# Mutating a minibinder against a Roadblock/LAMTOR2 domain protein

The target was a Roadblock/LAMTOR2 domain-containing protein from Bacteria candidate phyla.

Target sequence: MEDIGNILKEIGEKIPGCEFVSLVGKDGLTVLSHTIETRYDTGLVDAEMANIFNACRMAESGIGLKKQVELIWVTGSNFFVLYPIGDDYFLYMVLGVERSNPGLARVELRRASKRIKEFITG

Starting binder: DIEEILKEILKFLNKLEDDNDDDDDDEKLKFLIPRAKLSIKIYFNAFENGASPEELAEILENIVEVIIKIAQ

In silico complex, binder last:
Amino acid sequence: MEDIGNILKEIGEKIPGCEFVSLVGKDGLTVLSHTIETRYDTGLVDAEMANIFNACRMAESGIGLKKQVELIWVTGSNFFVLYPIGDDYFLYMVLGVERSNPGLARVELRRASKRIKEFITG
Amino acid sequence: DIEEILKEILKFLNKLEDDNDDDDDDEKLKFLIPRAKLSIKIYFNAFENGASPEELAEILENIVEVIIKIAQ
């Protein structure tokens, strides 16, 4: 069985511009994370990203959309890439806006989310 | 012994989950019990793969946070 910690380390250290990567429950509590370098309180960011995740779930239900596949959120400060894992968890990465590779982040996070889902359901 | 304590917590969570399957179930517990069991699974997997004491402590901290929410 794969080690979730090693998955997070692998993708965090591989992807240019990654500040941190985190596996979080819909409750806003960190399951596990790996930090490269950040000035943020990562627990606070995890909780705020859970608020966004839950709001997307509510909007999907209210509008009648199929569930979210990916969220890409570009701010003046950072690039955020988020992948849901089932109904109750999500995997996301925070990248810098400069010298980062969000395209690679999207590919690697999608792959990792499937691996983590296998761990959760196995 | 931390691992023995976690095994006892797993037994408690399984019993709590069985008791919570009744019609008067706490919706909070329906999510939090599997959530706690996942974090314990992550701990044992990391332990078996030689994670550092610092890494294990972080996972333990996350487990404790969930257990506290369950107890509330």

All structures and outcomes described here were predicted by a structural model, and none was verified by experiment.

## Step 1: R35S

Predicted binding was reduced by R35S, in the binder's second helix. Arg35 had formed a salt bridge with the target's Asp27, hydrogen-bonded to the backbone of Leu29 and Thr30, and rested against Val31 and Tyr89. Serine only grazed Tyr89, and was probably too short to reach those polar partners. The starting binder remained the working design.

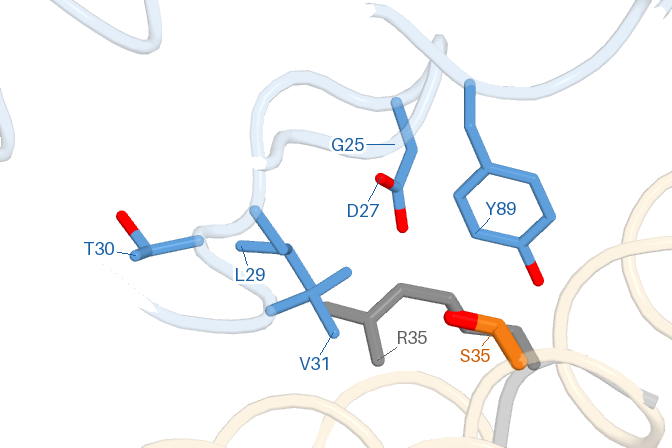
R35S, with the old side chain in gray, the new one in orange, and target residues including Asp27, Leu29, Thr30 and Tyr89 in blue. Only one of the repeated predictions is pictured each time, with dashes for its possible hydrogen bonds; a bond that most other predictions lack is treated as absent in the text.

## Step 2: I42V

The mutation I42V, also in helix 2, gave a far better predicted binder and became the working design. Isoleucine had touched only the target's Phe119, whereas valine, one carbon smaller, also met Ile4 and Leu32. Nearby, the binder's Leu38 reached target Val31, and its Asn45 gained a hydrogen bond to the Ile4 backbone, although its Arg35 and Asn62 lost contacts with Val31. A smaller residue finding more partners suggested that the helix could now settle more snugly.

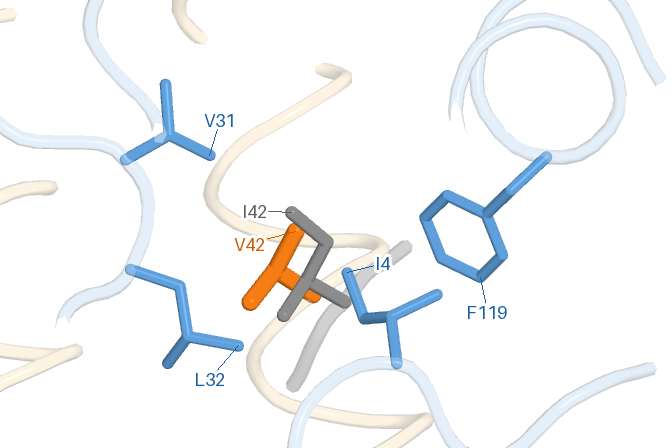
I42V among the target's Ile4, Val31, Leu32 and Phe119.

## Step 3: K69F

K69F, in helix 3, left predicted binding essentially unchanged and was not kept. Phenylalanine lay against the target's Leu29, as lysine had. The binder's Glu55 gained a salt bridge to target Lys9, while its Glu65 lost touch with Leu29. The aromatic ring apparently offered little beyond what lysine's hydrocarbon stem already supplied.

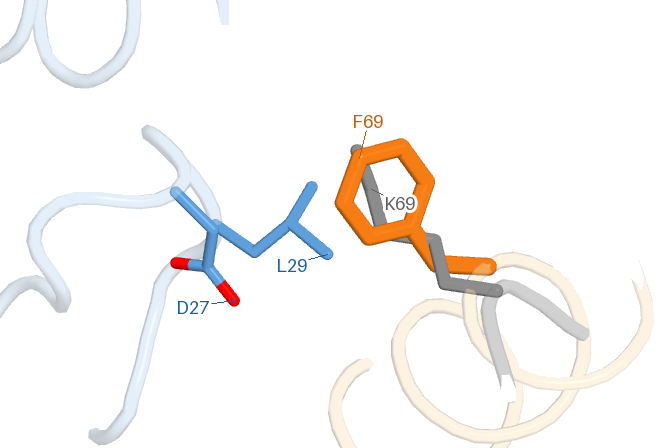
K69F beside the target's Asp27 and Leu29.

## Step 4: N45F

With N45F, in helix 2, the design was predicted to bind far worse, so Asn45 stayed. The asparagine had hydrogen-bonded to the target's backbone at Glu2 and Ile4. Phenylalanine kept the contact with Phe119 and leaned on Met1 and Asp3, but its ring could not make those bonds, and the binder's Asn49 lost contact with Asp3. A bulky, nonpolar group seemed ill suited to this stretch of backbone.

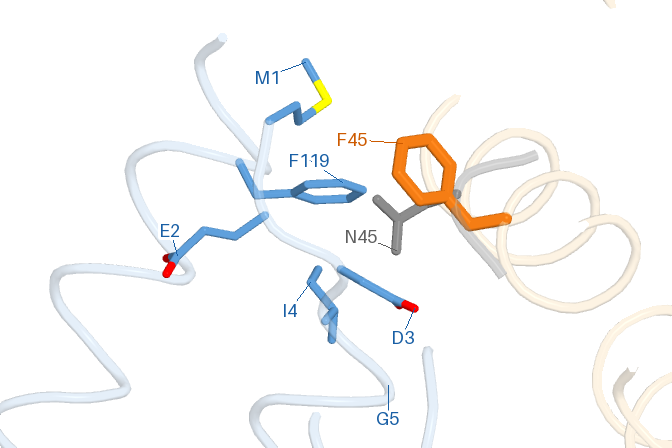
N45F with the target's Met1 through Gly5 and Phe119.

## Step 5: K69R

Predicted binding was about the same with K69R. Arginine preserved the contact with the target's Leu29 and added a hydrogen bond to the Asp27 backbone. A new bond can bring little net gain when it merely replaces one to water, which may have been the case here. The working design kept Lys69.

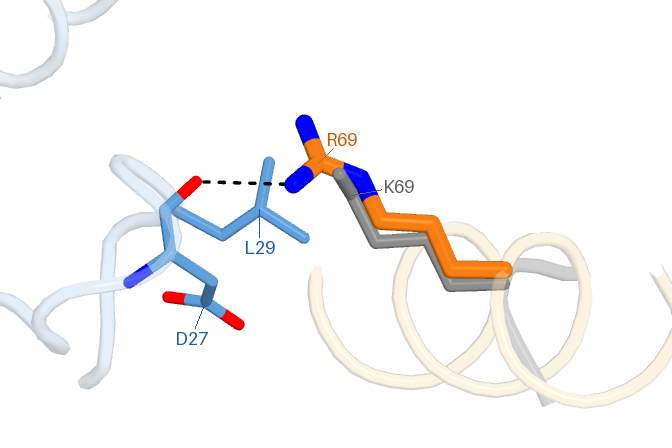
K69R near target residues Asp27 and Leu29.

## Step 6: P34K

P34K, in helix 2, made no real difference to predicted binding and was set aside. Proline had only brushed the target's Tyr89. Lysine formed a salt bridge with target Asp88, and the binder's Phe31 picked up a contact with Tyr89. Lysine generally suits a helix better than proline does, and the contacts did not explain the lack of benefit.

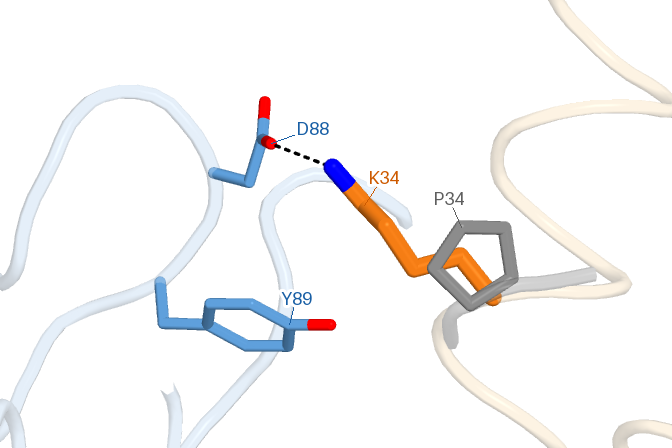
P34K alongside the target's Asp88 and Tyr89.

## Step 7: K41L

K41L, in helix 2, produced a much poorer predicted binder and was dropped. Lys41 had done two jobs, packing against the target's Met1 and Phe119 while hydrogen-bonding to the backbone of Phe119 and Gly122. Leucine retained only the packing against Phe119. The likely cost was the loss of lysine's long reach and charged tip, a good match for backbone oxygens at the end of a target helix.

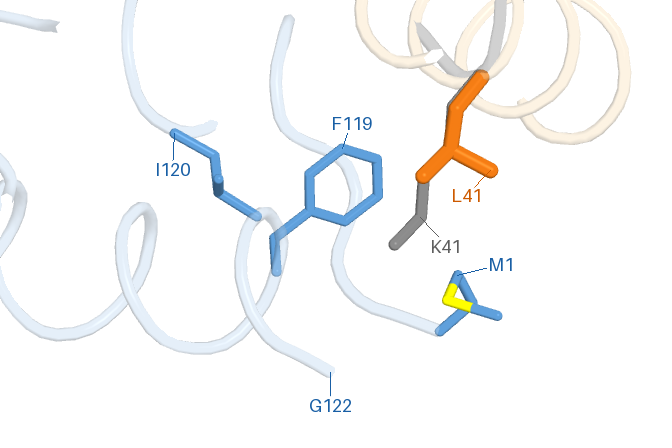
K41L with the target's Met1, Phe119, Ile120 and Gly122.

## Step 8: F31R

The design carrying F31R, in helix 2, was predicted to bind worse and was not adopted. Phe31 had lain against the target's loop residues Lys26, Asp27 and Asp88. Despite the nearby acidic side chains, arginine formed no salt bridge and only skimmed Lys26 and Asp27. Some helix 3 contacts shifted too, but losing the ring's packing was the simplest explanation.

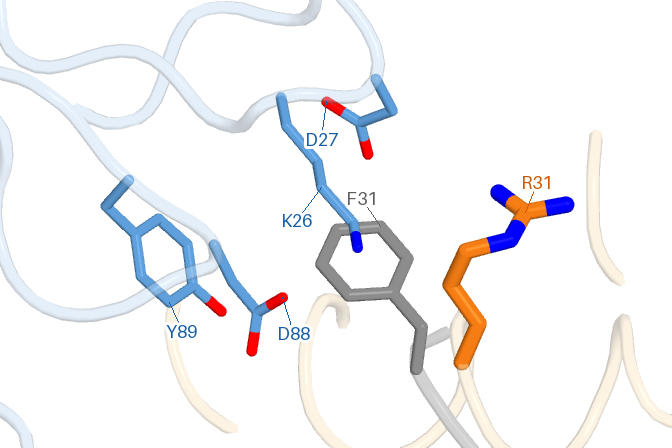
F31R next to the target's Lys26, Asp27, Asp88 and Tyr89.

## Step 9: K41I

Predicted binding was greatly reduced by K41I, and Lys41 was retained. Isoleucine hardly reached the target's Phe119 and made none of lysine's hydrogen bonds. The binder's Val42 also lost Phe119, and its Asn45 lost the bonds to the target backbone, though its Asn49 gained one to Asp3. Together with K41L, this suggested that hydrophobic bulk could not stand in for lysine.

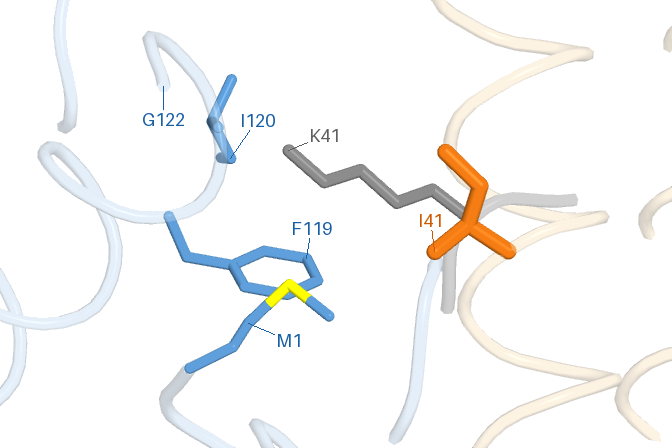
K41I shown with target residues Met1, Phe119, Ile120 and Gly122.

## Step 10: N49Q

N49Q, in helix 2, was a far poorer predicted binder and went no further. Glutamine touched the target's Asp3 just as asparagine had, but the binder's Asn45 lost its hydrogen bond to the Ile4 backbone. The extra methylene may have disturbed that neighbor, although so modest a change in contacts did not fully explain so large a drop.

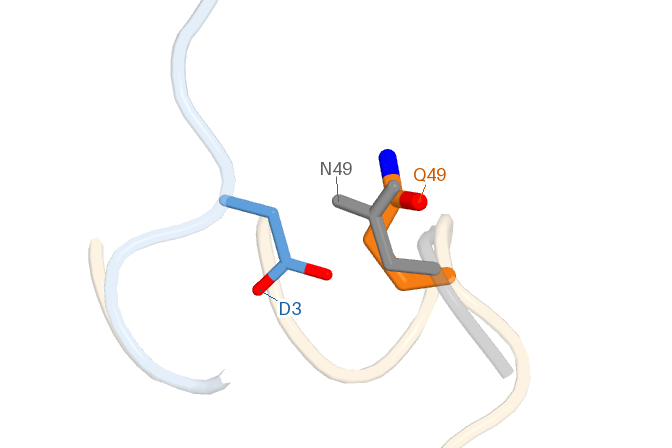
N49Q beside the target's Asp3.

## Step 11: F31Y

F31Y improved predicted binding and joined I42V in the working design. Tyrosine preserved the ring's packing against the target's Lys26, Asp27 and Asp88. It also hydrogen-bonded to the backbone of Lys26 and Asp27 and to the Asp27 side chain. The gain probably came from the added hydroxyl, which could engage this polar loop without sacrificing the aromatic contact.

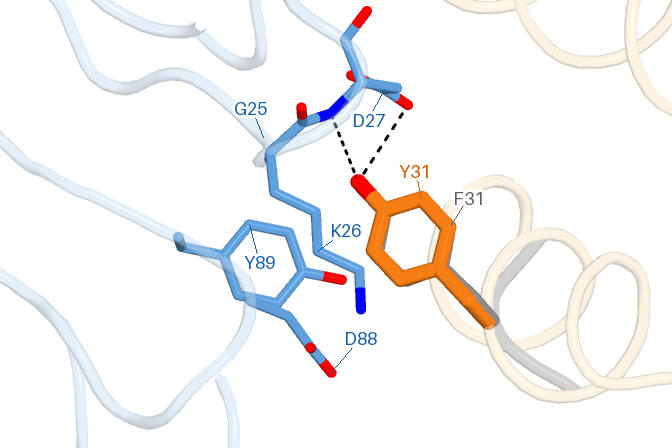
F31Y with the target's Gly25, Lys26, Asp27, Asp88 and Tyr89.

## Step 12: R35V

Compared with the new working design, R35V was predicted to bind far worse, and it was discarded. Valine made only glancing contacts, giving up arginine's salt bridge to target Asp27 and its bonds to the Leu29 and Thr30 backbone. The binder's Tyr31 also lost its hydrogen bonds, hinting that arginine helped hold that loop in position against the tyrosine. New contacts from helix 3 did not compensate.

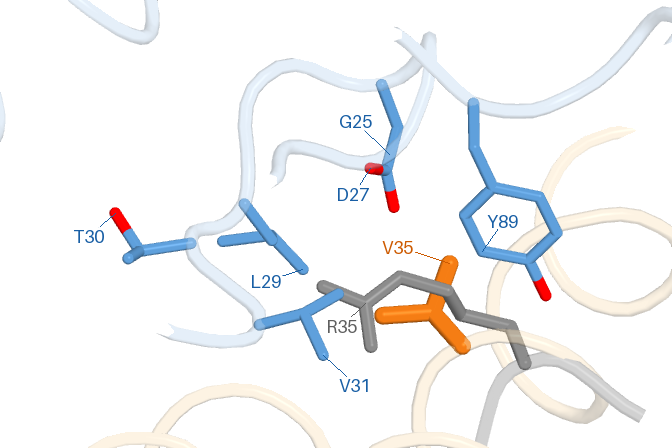
R35V amid target residues including Asp27, Leu29, Thr30 and Tyr89.

## Step 13: R35L

R35L reduced predicted binding, so Arg35 stayed. Leucine packed against the target's Leu29 and Tyr89 but could not replace arginine's polar bonds. Among other shifts, the binder's Tyr31 lost its bond to the Asp27 backbone, and its Val42 lost contact with Ile4. Serine, valine and leucine all lacked arginine's long, charged side chain, which was their likely shared weakness.

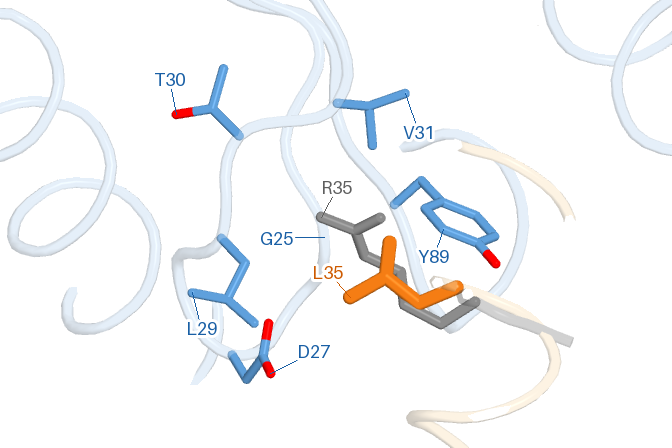
R35L near the target's Asp27, Leu29, Thr30 and Tyr89.

## Step 14: N62G

Predicted binding held about steady with N62G, in helix 3, and the mutation was not carried forward. Asn62 had touched the target's Thr30 and hydrogen-bonded to its backbone, whereas glycine made no lasting contact. Across earlier variants, that bond had wandered between Thr30 and Val31, consistent with a loose interaction that contributed little.

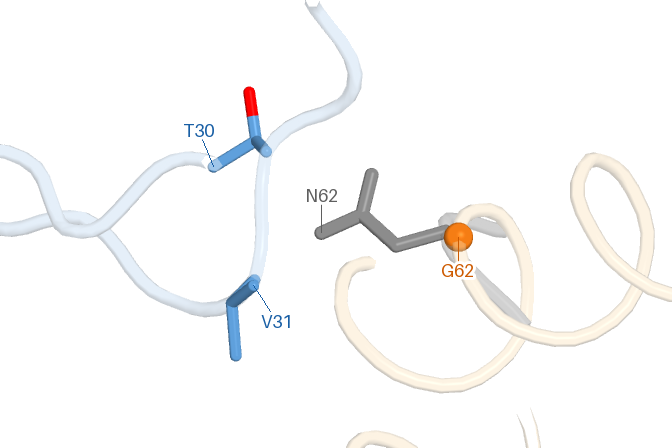
N62G alongside the target's Thr30 and Val31.

## Step 15: N45S

N45S was predicted to bind about as well as the working design, which kept Asn45. Serine gave up the bonds to the target's Glu2 and Ile4 backbone, but hydrogen-bonded to Asp3 and still touched Phe119. The backbone of the binder's Ala46 also bonded to Asp3, while its Val42 lost Ile4. Unlike phenylalanine, a small polar residue could apparently trade one set of hydrogen bonds for another.

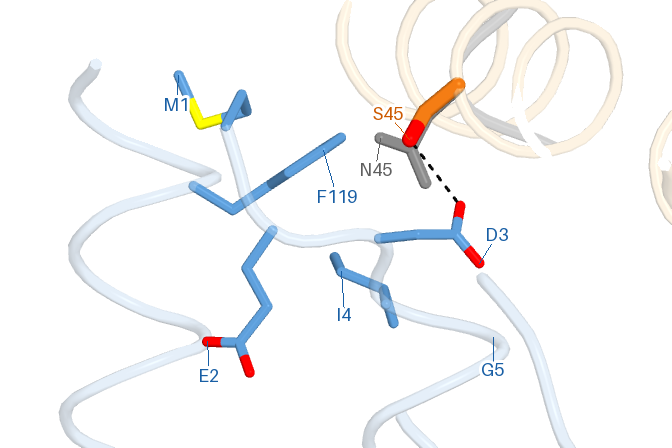
N45S with target residues including Glu2, Asp3, Ile4 and Phe119.

## Step 16: V42I

V42I, which restored the original residue, sharply reduced predicted binding, and valine was kept. Isoleucine again touched only the target's Phe119, losing Ile4 and Leu32. The binder's Leu38 lost target Val31, while its Asn45 and Tyr31 lost their bonds to the backbone of Ile4 and Asp27, respectively. This near mirror image of step 2 supported the idea that one extra carbon could unsettle contacts along the helix.

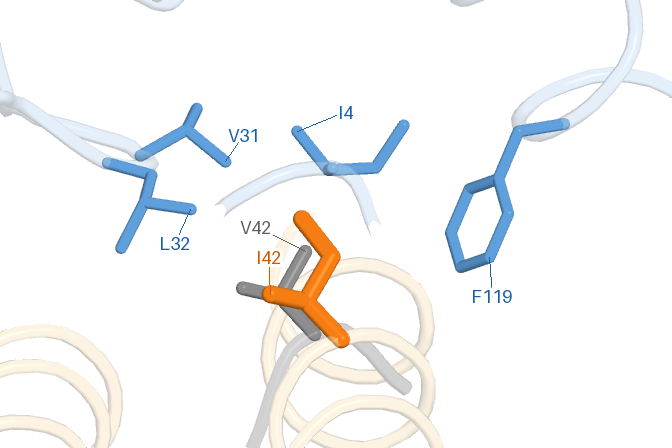
V42I among target residues Ile4, Val31, Leu32 and Phe119.

## The resulting design: F31Y/I42V

The best design carried F31Y/I42V. It was predicted to bind far better than the starting binder, and its interface was modelled with confidence.

Final sequence: DIEEILKEILKFLNKLEDDNDDDDDDEKLKYLIPRAKLSIKVYFNAFENGASPEELAEILENIVEVIIKIAQ

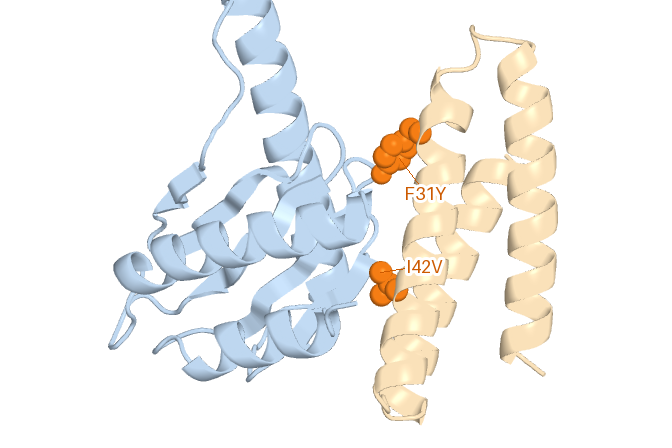
The whole final complex, with the target in pale blue, the binder in pale orange and the F31Y/I42V side chains as orange spheres.

## What this target wants from a binder

The predictions favored an interface carried by the binder's helix 2. At its hydrophobic center, Leu38 met the target's Val31, Tyr89, Phe119 and Ile120, while position 42 did better with a compact valine than with isoleucine, reaching Ile4, Leu32 and Phe119.

Around that center, they favored side chains able to hydrogen-bond to the target's backbone. For the loop around Asp27, that meant tyrosine at binder position 31 and arginine at 35. For the target's chain ends, it meant lysine at 41 and a small polar residue, asparagine or serine, at 45. Beside these, asparagine was preferred to glutamine at 49.

The predictions argued against shorter, uncharged residues at 35 or 41, arginine in place of the ring at 31, and extra bulk at 42, 45 or 49. Positions 34, 62 and 69 tolerated the mutations tried, and gaining or losing a polar contact there left predicted binding about the same.